A lone tyrosine stands among arginines and small or greasy side chains on a mostly helical face of ATP synthase subunit delta, from an unclassified Acidobacteriota bacterium. That face is the target site for a 68-residue minibinder. Every structure and binding effect described here comes from computer prediction, and none from measurement.

Target: MTSHTAATRYARALFDVALKESDVRQAGRDLAAFAALVAGNDGLWRVLTNPAVPAPRKQKVIEALLAQAGTIPPVLAKLLVLLASRDRLVLLPELAKAYETRVMQHENVVRAEVVTAVPLPADRVGALTAGLSRATGRQVQLEARIDPSIIGGAVTRVGSTVYDGSIATQLKKIKEQLATTD

Starting binder: SDEEEFRRLARRAERLSRRAYRRGDREAAREAIRTMRRMERITKDPPIRLEVVAEIYELMDRFGIPDN

This is the structural model for those sequences.
Amino acid sequence: MTSHTAATRYARALFDVALKESDVRQAGRDLAAFAALVAGNDGLWRVLTNPAVPAPRKQKVIEALLAQAGTIPPVLAKLLVLLASRDRLVLLPELAKAYETRVMQHENVVRAEVVTAVPLPADRVGALTAGLSRATGRQVQLEARIDPSIIGGAVTRVGSTVYDGSIATQLKKIKEQLATTD
Amino acid sequence: SDEEEFRRLARRAERLSRRAYRRGDREAAREAIRTMRRMERITKDPPIRLEVVAEIYELMDRFGIPDN
């Protein structure tokens, strides 16, 4: 079983329950913070993902970390203990990403990435984000990345669609595509 | 009571799930899912609801059953 499929399943379950009981954004921030804490500590990560370490020991570690945390939603705490008991803590990074994707989809937010050869100034990033939002009719969360190997212009990914060329040309193409769909 | 009904449904869902996995029985999986949907509705404990929903989705993925 691929880790992507299992991570997506747990994220879906957490989202569906959290939607009824708590702040879905806050649960996502808490999950992402916990995943980053665990995965960012190489010694801890190695122990928690080692199949030779018994699941009850991993569960005790997770419970200790949860005791140190502030207010964590009980549903999230249950999920983390469940993953430990099933020896599936390796899924945490993908689970956090999959959950965030579900929150963004629910809130009609689309993820976009722009890659340029040189850094974009912050005001240019803001203008592109606003332009993409107007063109898509959605709230856009834009990440900027630098790749010096790009020959001219920029590469922008919006969802699964990739646009290249000048930023102005990309916005024009995106507007044209949306005008032709229901 | 809701607690007694939940336990009865849980035993039924466990039997149906075991049959589904052991025999590749897609219809037993469908019935297990229906049973677990009732469990989801009657439990008042969000952590328990999470566990039930996660198992529903595992069965759906394993047996190719769409979410209705």
């Amino acid at each position: 079983m691929t880790s992507h499929t299992a991570a997506t399943r747990y994220a879906r379950a957490l989202f569906d329950v959290a939607l009824k009981e708590s702040d879905v954004r806050q649960a996502g921030r808490d999950l992402a913070a916990f995943a980053a804490l665990v995965a960012g500590n190489d010694g801890l990560w190695r122990v928690l993902t080692n199949p030779a370490v018994p699941a009850p020991r991993k569960q005790k570690v997770i419970e200790a970390l949860l005791a140190q945390a502030g207010t964590i939603p009980p549903v999230l705490a249950k999920l983390l203990v469940l993953l430990a008991s099933r020896d599936r803590l390796v899924l945490l990074p993908e689970l956090a990403k999959a959950y965030e994707t579900r929150v963004m989809q629910h809130e009609n937010v689309v993820r976009a990435e722009v890659v340029t050869a040189v850094p974009l100034p912050a005001d240019r990033v803001g203008a592109l984000t606003a332009g993409l939002s107007r063109a898509t009719g959605r709230q856009v969360q834009l990440e900027a990345r630098i790749d010096p190997s790009i020959i001219g212009g920029a590469v922008t990914r919006v969802g699964s669609t990739v646009y290249d060329g000048s930023i102005a040309t990309q916005l024009k193409k995106i507007k044209e595509q949306l005008a032709t769909t229901d | 009571s809701d607690e007694e009904e939940f336990r009865r449904l849980a035993r039924r869902a466990e039997r149906l799930s075991r049959r589904a996995y052991r025999r590749g029985d897609r219809e037993a999986a469908r019935e297990a899912i229906r049973t677990m949907r009732r469990m989801e509705r009657i439990t008042k404990d969000p952590p328990i609801r999470l566990e039930v929903v996660a198992e529903i989705y595992e069965l759906m993925d394993r047996f190719g059953i769409p979410d209705n």

Each mutant changes the binder and is compared with the parent sequence, meaning the best design so far.

## Mutant 1

Q: Binder Glu51 forms a salt bridge with target Lys78. Binder Tyr57 lies against target Arg9, Arg12 and Ala13 and hydrogen-bonds to Asp16. Does E51N/Y57N hurt binding?

A: Yes, predicted binding suffers, and the parent stays. No reliable binding pose emerges. Asparagine probably lacks the reach of both residues, though their separate effects are unknown.

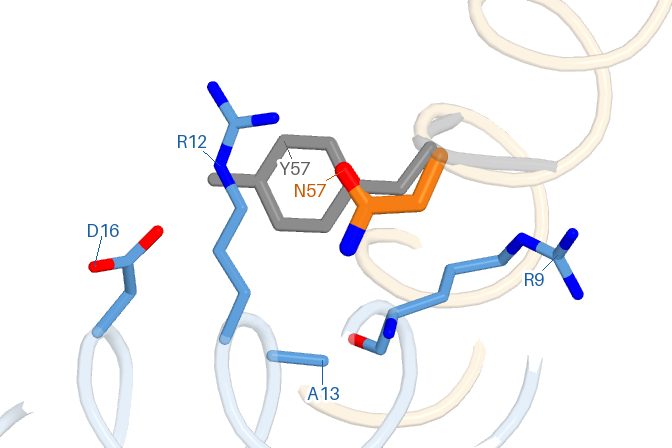
Y57N laid onto the parent's pose near target Arg9, Arg12, Ala13 and Asp16, with the old side chain gray, the new one orange and target residues blue. Dashes in these pictures mark polar contacts in a single prediction; the text follows the consensus of the predictions, so the two can differ.

## Mutant 2

Q: Binder Pro47 rests on target Pro74 and Lys78, while Tyr57 bonds to target Asp16. Up, down or flat: how does P47G/Y57L affect binding?

A: Down, by prediction, so neither change is kept. The pose is uncertain. Glycine may loosen the helix, and leucine cannot supply the hydrogen bond.

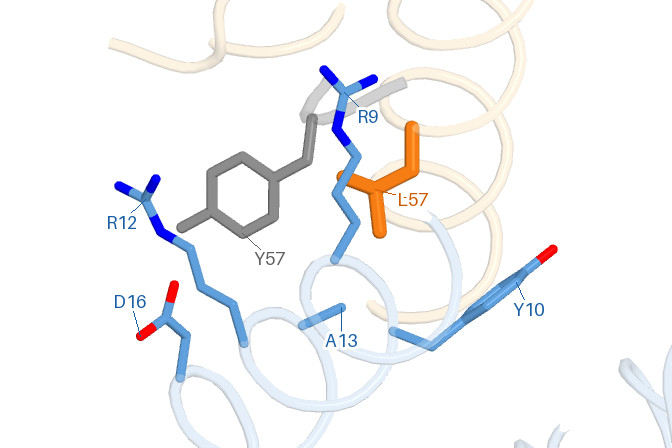
Y57L with target Arg9, Tyr10, Arg12, Ala13 and Asp16.

## Mutant 3

Q: Binder Pro47 meets target Pro74 and Lys78, and Glu58 only grazes target Arg9, Arg86 and Arg88. Does P47F/E58N improve binding?

A: No, predicted binding is far worse, and the parent stands. The binder cannot be placed with confidence. Phenylalanine may be too bulky, or removing an acid beside the arginines may be costly.

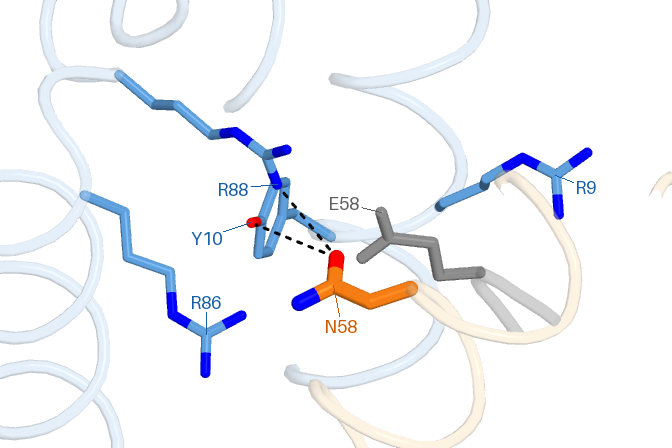
E58N with target Arg9, Tyr10, Arg86 and Arg88.

## Mutant 4

Q: Binder Leu50 nestles among target Ala13, Val17, Val75, Lys78 and Leu79, and Glu51 pairs with Lys78. Could L50Y/E51Y weaken the interaction?

A: Yes, it is expected to weaken it greatly, and it is dropped. No dependable pose is found. A large, polar-tipped ring may not fit the leucine's greasy pocket, but that change is not tested alone.

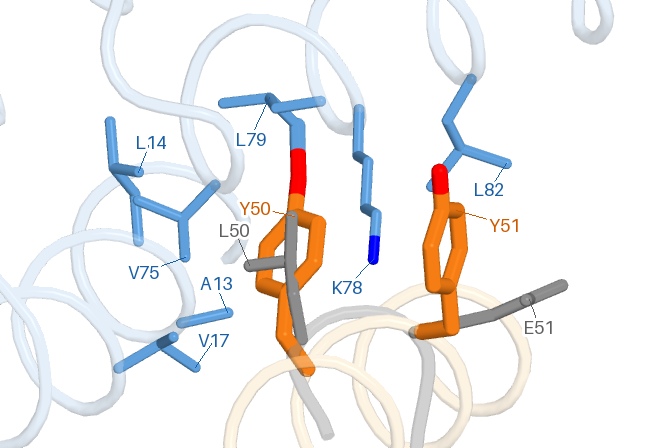
L50Y/E51Y with target Ala13, Leu14, Val17, Val75, Lys78, Leu79 and Leu82.

## Mutant 5

Q: Y57M replaces the binder ring that covers target Arg9, Arg12 and Ala13 and bonds to Asp16. True or false: mutant and parent bind about equally?

A: False; the mutant is predicted to bind far worse and is discarded. Its placement is unresolved. Methionine has neither a flat ring nor a hydroxyl, suggesting that hydrophobic bulk is not enough here.

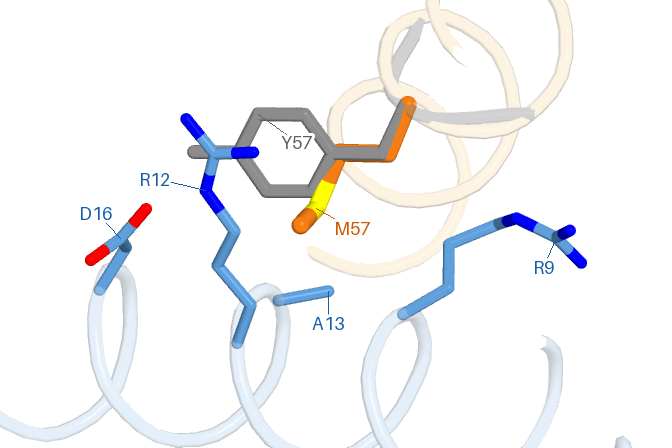
Y57M laid onto the parent's pose beside target Arg9, Arg12, Ala13 and Asp16.

## Mutant 6

Q: Binder Glu51 pairs with target Lys78, while Arg62 has no lasting target contact. Does E51Y/R62N harm binding?

A: No, it is predicted to help, and it becomes the parent sequence. Tyr51 gives up the salt bridge and leans on target Leu82, binder Pro47 picks up target Val75, and Asn62 stays clear. The gain could reflect nonpolar packing or one less positive charge near an arginine-rich site.

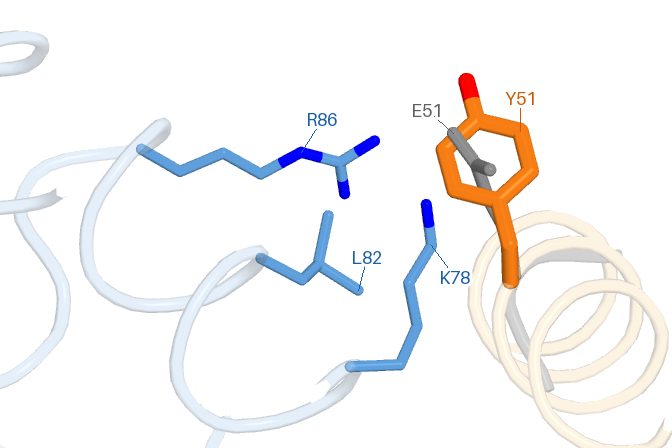
E51Y with target Lys78, Leu82 and Arg86.

## Mutant 7

Q: Binder Arg49 bridges to target Glu21 and sits near the like-charged Lys20, while Val53 touches target Ala13. Is binding up, down or flat with R49K/V53F?

A: Sharply down in the prediction, so the parent remains. Lys49 loses the bridge but stays near Lys20, and Phe53 spreads over target Ala13, Asp16 and Val17. Binder Pro47 and Leu50 slip off target Val75 and Val17, respectively, so the ring may be wedging the surfaces apart.

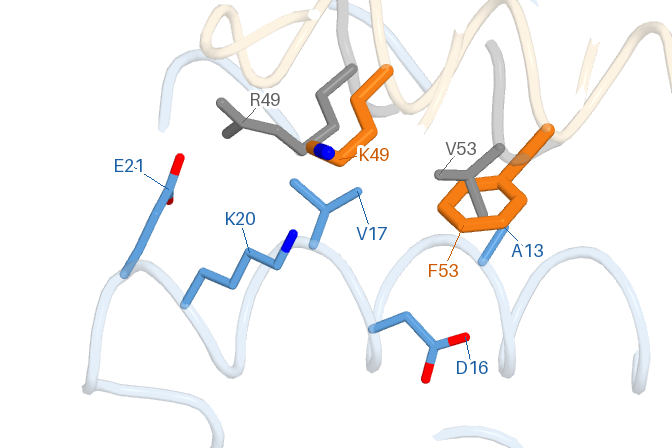
R49K/V53F with target Ala13, Asp16, Val17, Lys20 and Glu21.

## Mutant 8

Q: Binder Ala54 sits against target Tyr10. Does A54I make the binder bind better?

A: Yes, predicted binding goes up, and this is the new parent. Ile54 keeps Tyr10 and reaches target Leu82, while binder Asp61 settles against target Arg9. The larger nonpolar side chain probably fills space that alanine leaves empty.

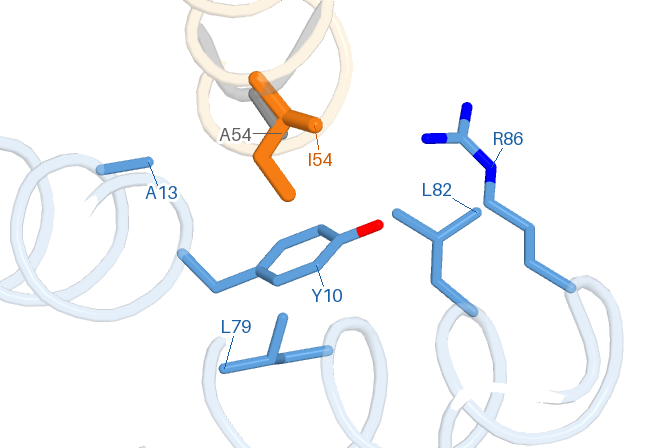
A54I with target Tyr10, Ala13, Leu79, Leu82 and Arg86.

## Mutant 9

Q: Asn68, at the binder's tail, has no persistent contact with the target. Could N68Q weaken the interaction?

A: Unlikely; predicted binding stays similar, and the parent is retained. Gln68 is also free of the target. Binder Pro47, Ile54 and Glu58 lose their respective contacts with target Val75, Leu82 and Arg86, which suggests those particular contacts are marginal.

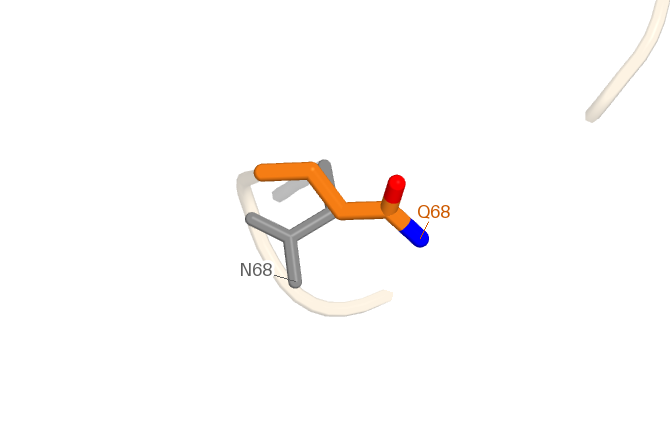
N68Q, with no target residue close enough to draw.

## Mutant 10

Q: Binder Met36 makes no regular target contact, and Tyr51 leans on target Leu82. True or false: M36L/Y51E binds about as well as the parent?

A: False; it is predicted to bind better and takes over as parent. Glu51 restores the salt bridge to target Lys78 while also touching Leu82. Leu36 stays off the interface but might steady the binder's fold, so neither change can claim the gain alone.

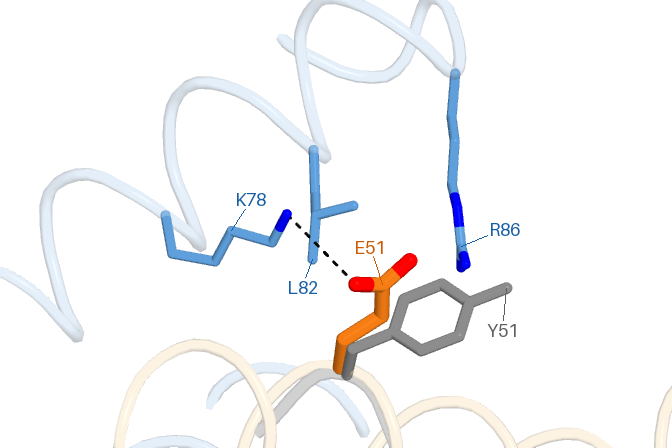
Y51E with target Lys78, Leu82 and Arg86.

## Mutant 11

Q: Binder Tyr57 covers target Arg9, Arg12 and Ala13, with a hydrogen bond to Asp16. Is Y57F bad for binding?

A: Yes, predicted binding suffers greatly, and tyrosine stays. Phe57 touches all the same residues but cannot hydrogen-bond to Asp16. Since only the hydroxyl is missing, that bond is probably crucial.

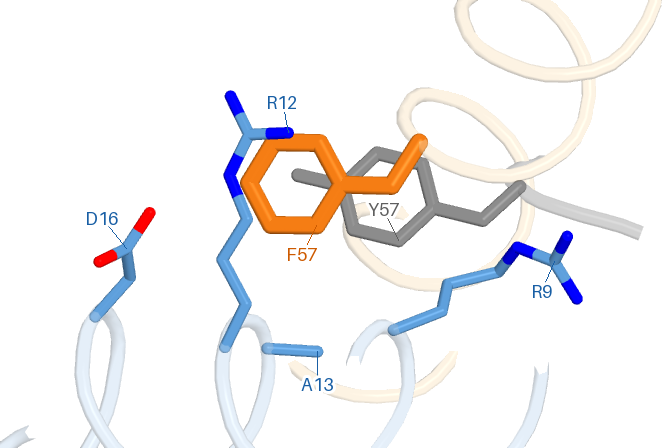
Y57F with target Arg9, Arg12, Ala13 and Asp16.

## Mutant 12

Q: Binder Arg49 pairs with target Glu21, and Ile54 rests on target Tyr10. Up, down or flat for R49Q/I54K?

A: Far down, as computed, and the parent holds. The model finds no convincing pose. Glutamine cannot form the salt bridge, and lysine likely brings a charge into a greasy spot near target arginines.

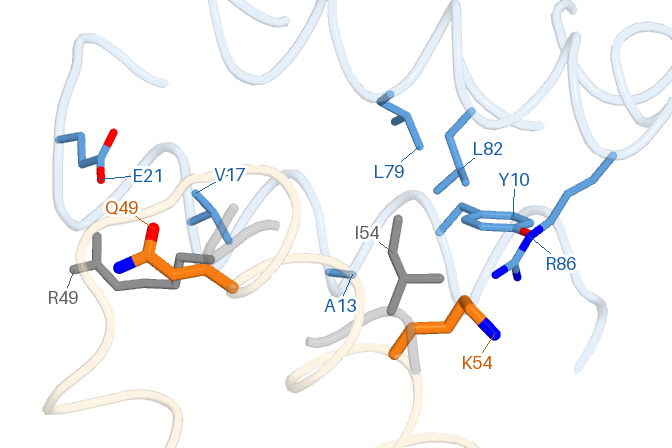
R49Q/I54K with target Tyr10, Ala13, Val17, Glu21, Leu79, Leu82 and Arg86.

## Mutant 13

Q: Binder Pro47 lies on target Pro74 and Lys78. Does P47L strengthen binding?

A: No, it is predicted to bind worse, so proline stays. Leu47 adds target Val75, but binder Leu50 loses both Val75 and target Leu14. Compact, rigid proline may be what lets Leu50 seat fully.

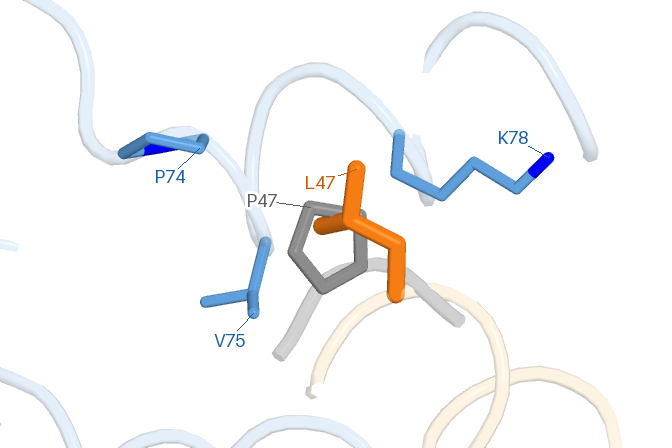
P47L with target Pro74, Val75 and Lys78.

## Mutant 14

Q: Binder Glu51 touches target Leu82 and forms a salt bridge with Lys78. Might E51M weaken the interaction?

A: Unlikely; it is expected to stay similar, and the parent carries on. Met51 packs against both residues without the bridge, and binder Glu58 loses its bridge to target Arg9. Packing can apparently stand in for charge at position 51.

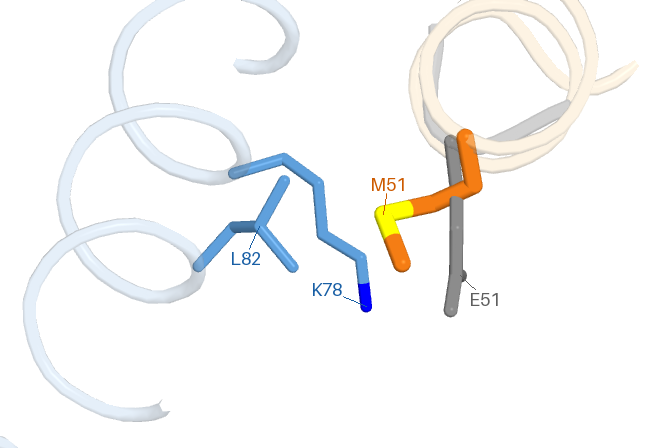
E51M with target Lys78 and Leu82.

## Mutant 15

Q: Binder Glu40 brushes target Lys20, and Arg49 bridges to target Glu21. True or false: E40L/R49V and the parent bind about equally?

A: False; the mutant is predicted to bind worse and is not kept. Leu40 has no stable contact, Val49 just skims target Val17, and binder Leu50 loses target Leu14. The missing salt bridge is a plausible cause, though Arg49 is never changed alone.

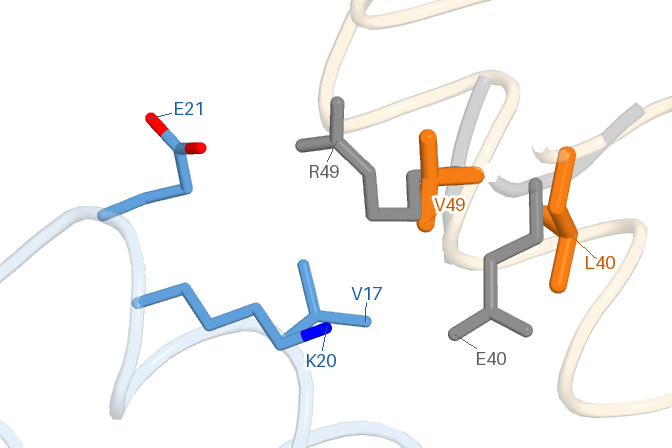
E40L/R49V with target Val17, Lys20 and Glu21.

## The resulting design

The best design is mutant 10, which differs from the start by M36L/A54I/R62N. It is predicted to bind far better than the starting binder, with a confidently modelled interface.

Final binder: SDEEEFRRLARRAERLSRRAYRRGDREAAREAIRTLRRMERITKDPPIRLEVVIEIYELMDNFGIPDN

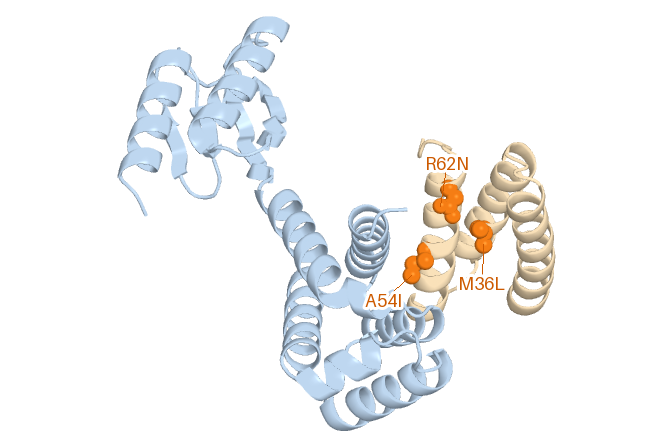
The final complex, with the target pale blue, the binder pale orange and side chains that differ from the start as orange spheres.

## What this target wants

The predictions favor a binder whose third helix presents a snug nonpolar stripe. Leu50 fills the pocket lined by target Ala13, Leu14, Val17, Val75 and Leu79, with compact Pro47 and Val53 alongside and Ile54 against target Tyr10. Position 57 calls for tyrosine, whose hydroxyl reaches target Asp16.

Charges border that stripe. Binder Arg49 pairs with target Glu21, while binder Glu55, Glu58, Asp61 and Asp67 meet the target's Arg9, Arg12, Arg86 and Arg88. Position 51 is more forgiving, accepting glutamate or methionine against target Lys78 and Leu82.

The predictions argue most clearly against replacing Tyr57 or Pro47. On the weaker evidence of paired changes, they also disfavor aromatic rings at 50 or 53, lysine at 54, and giving up Arg49 or Glu58.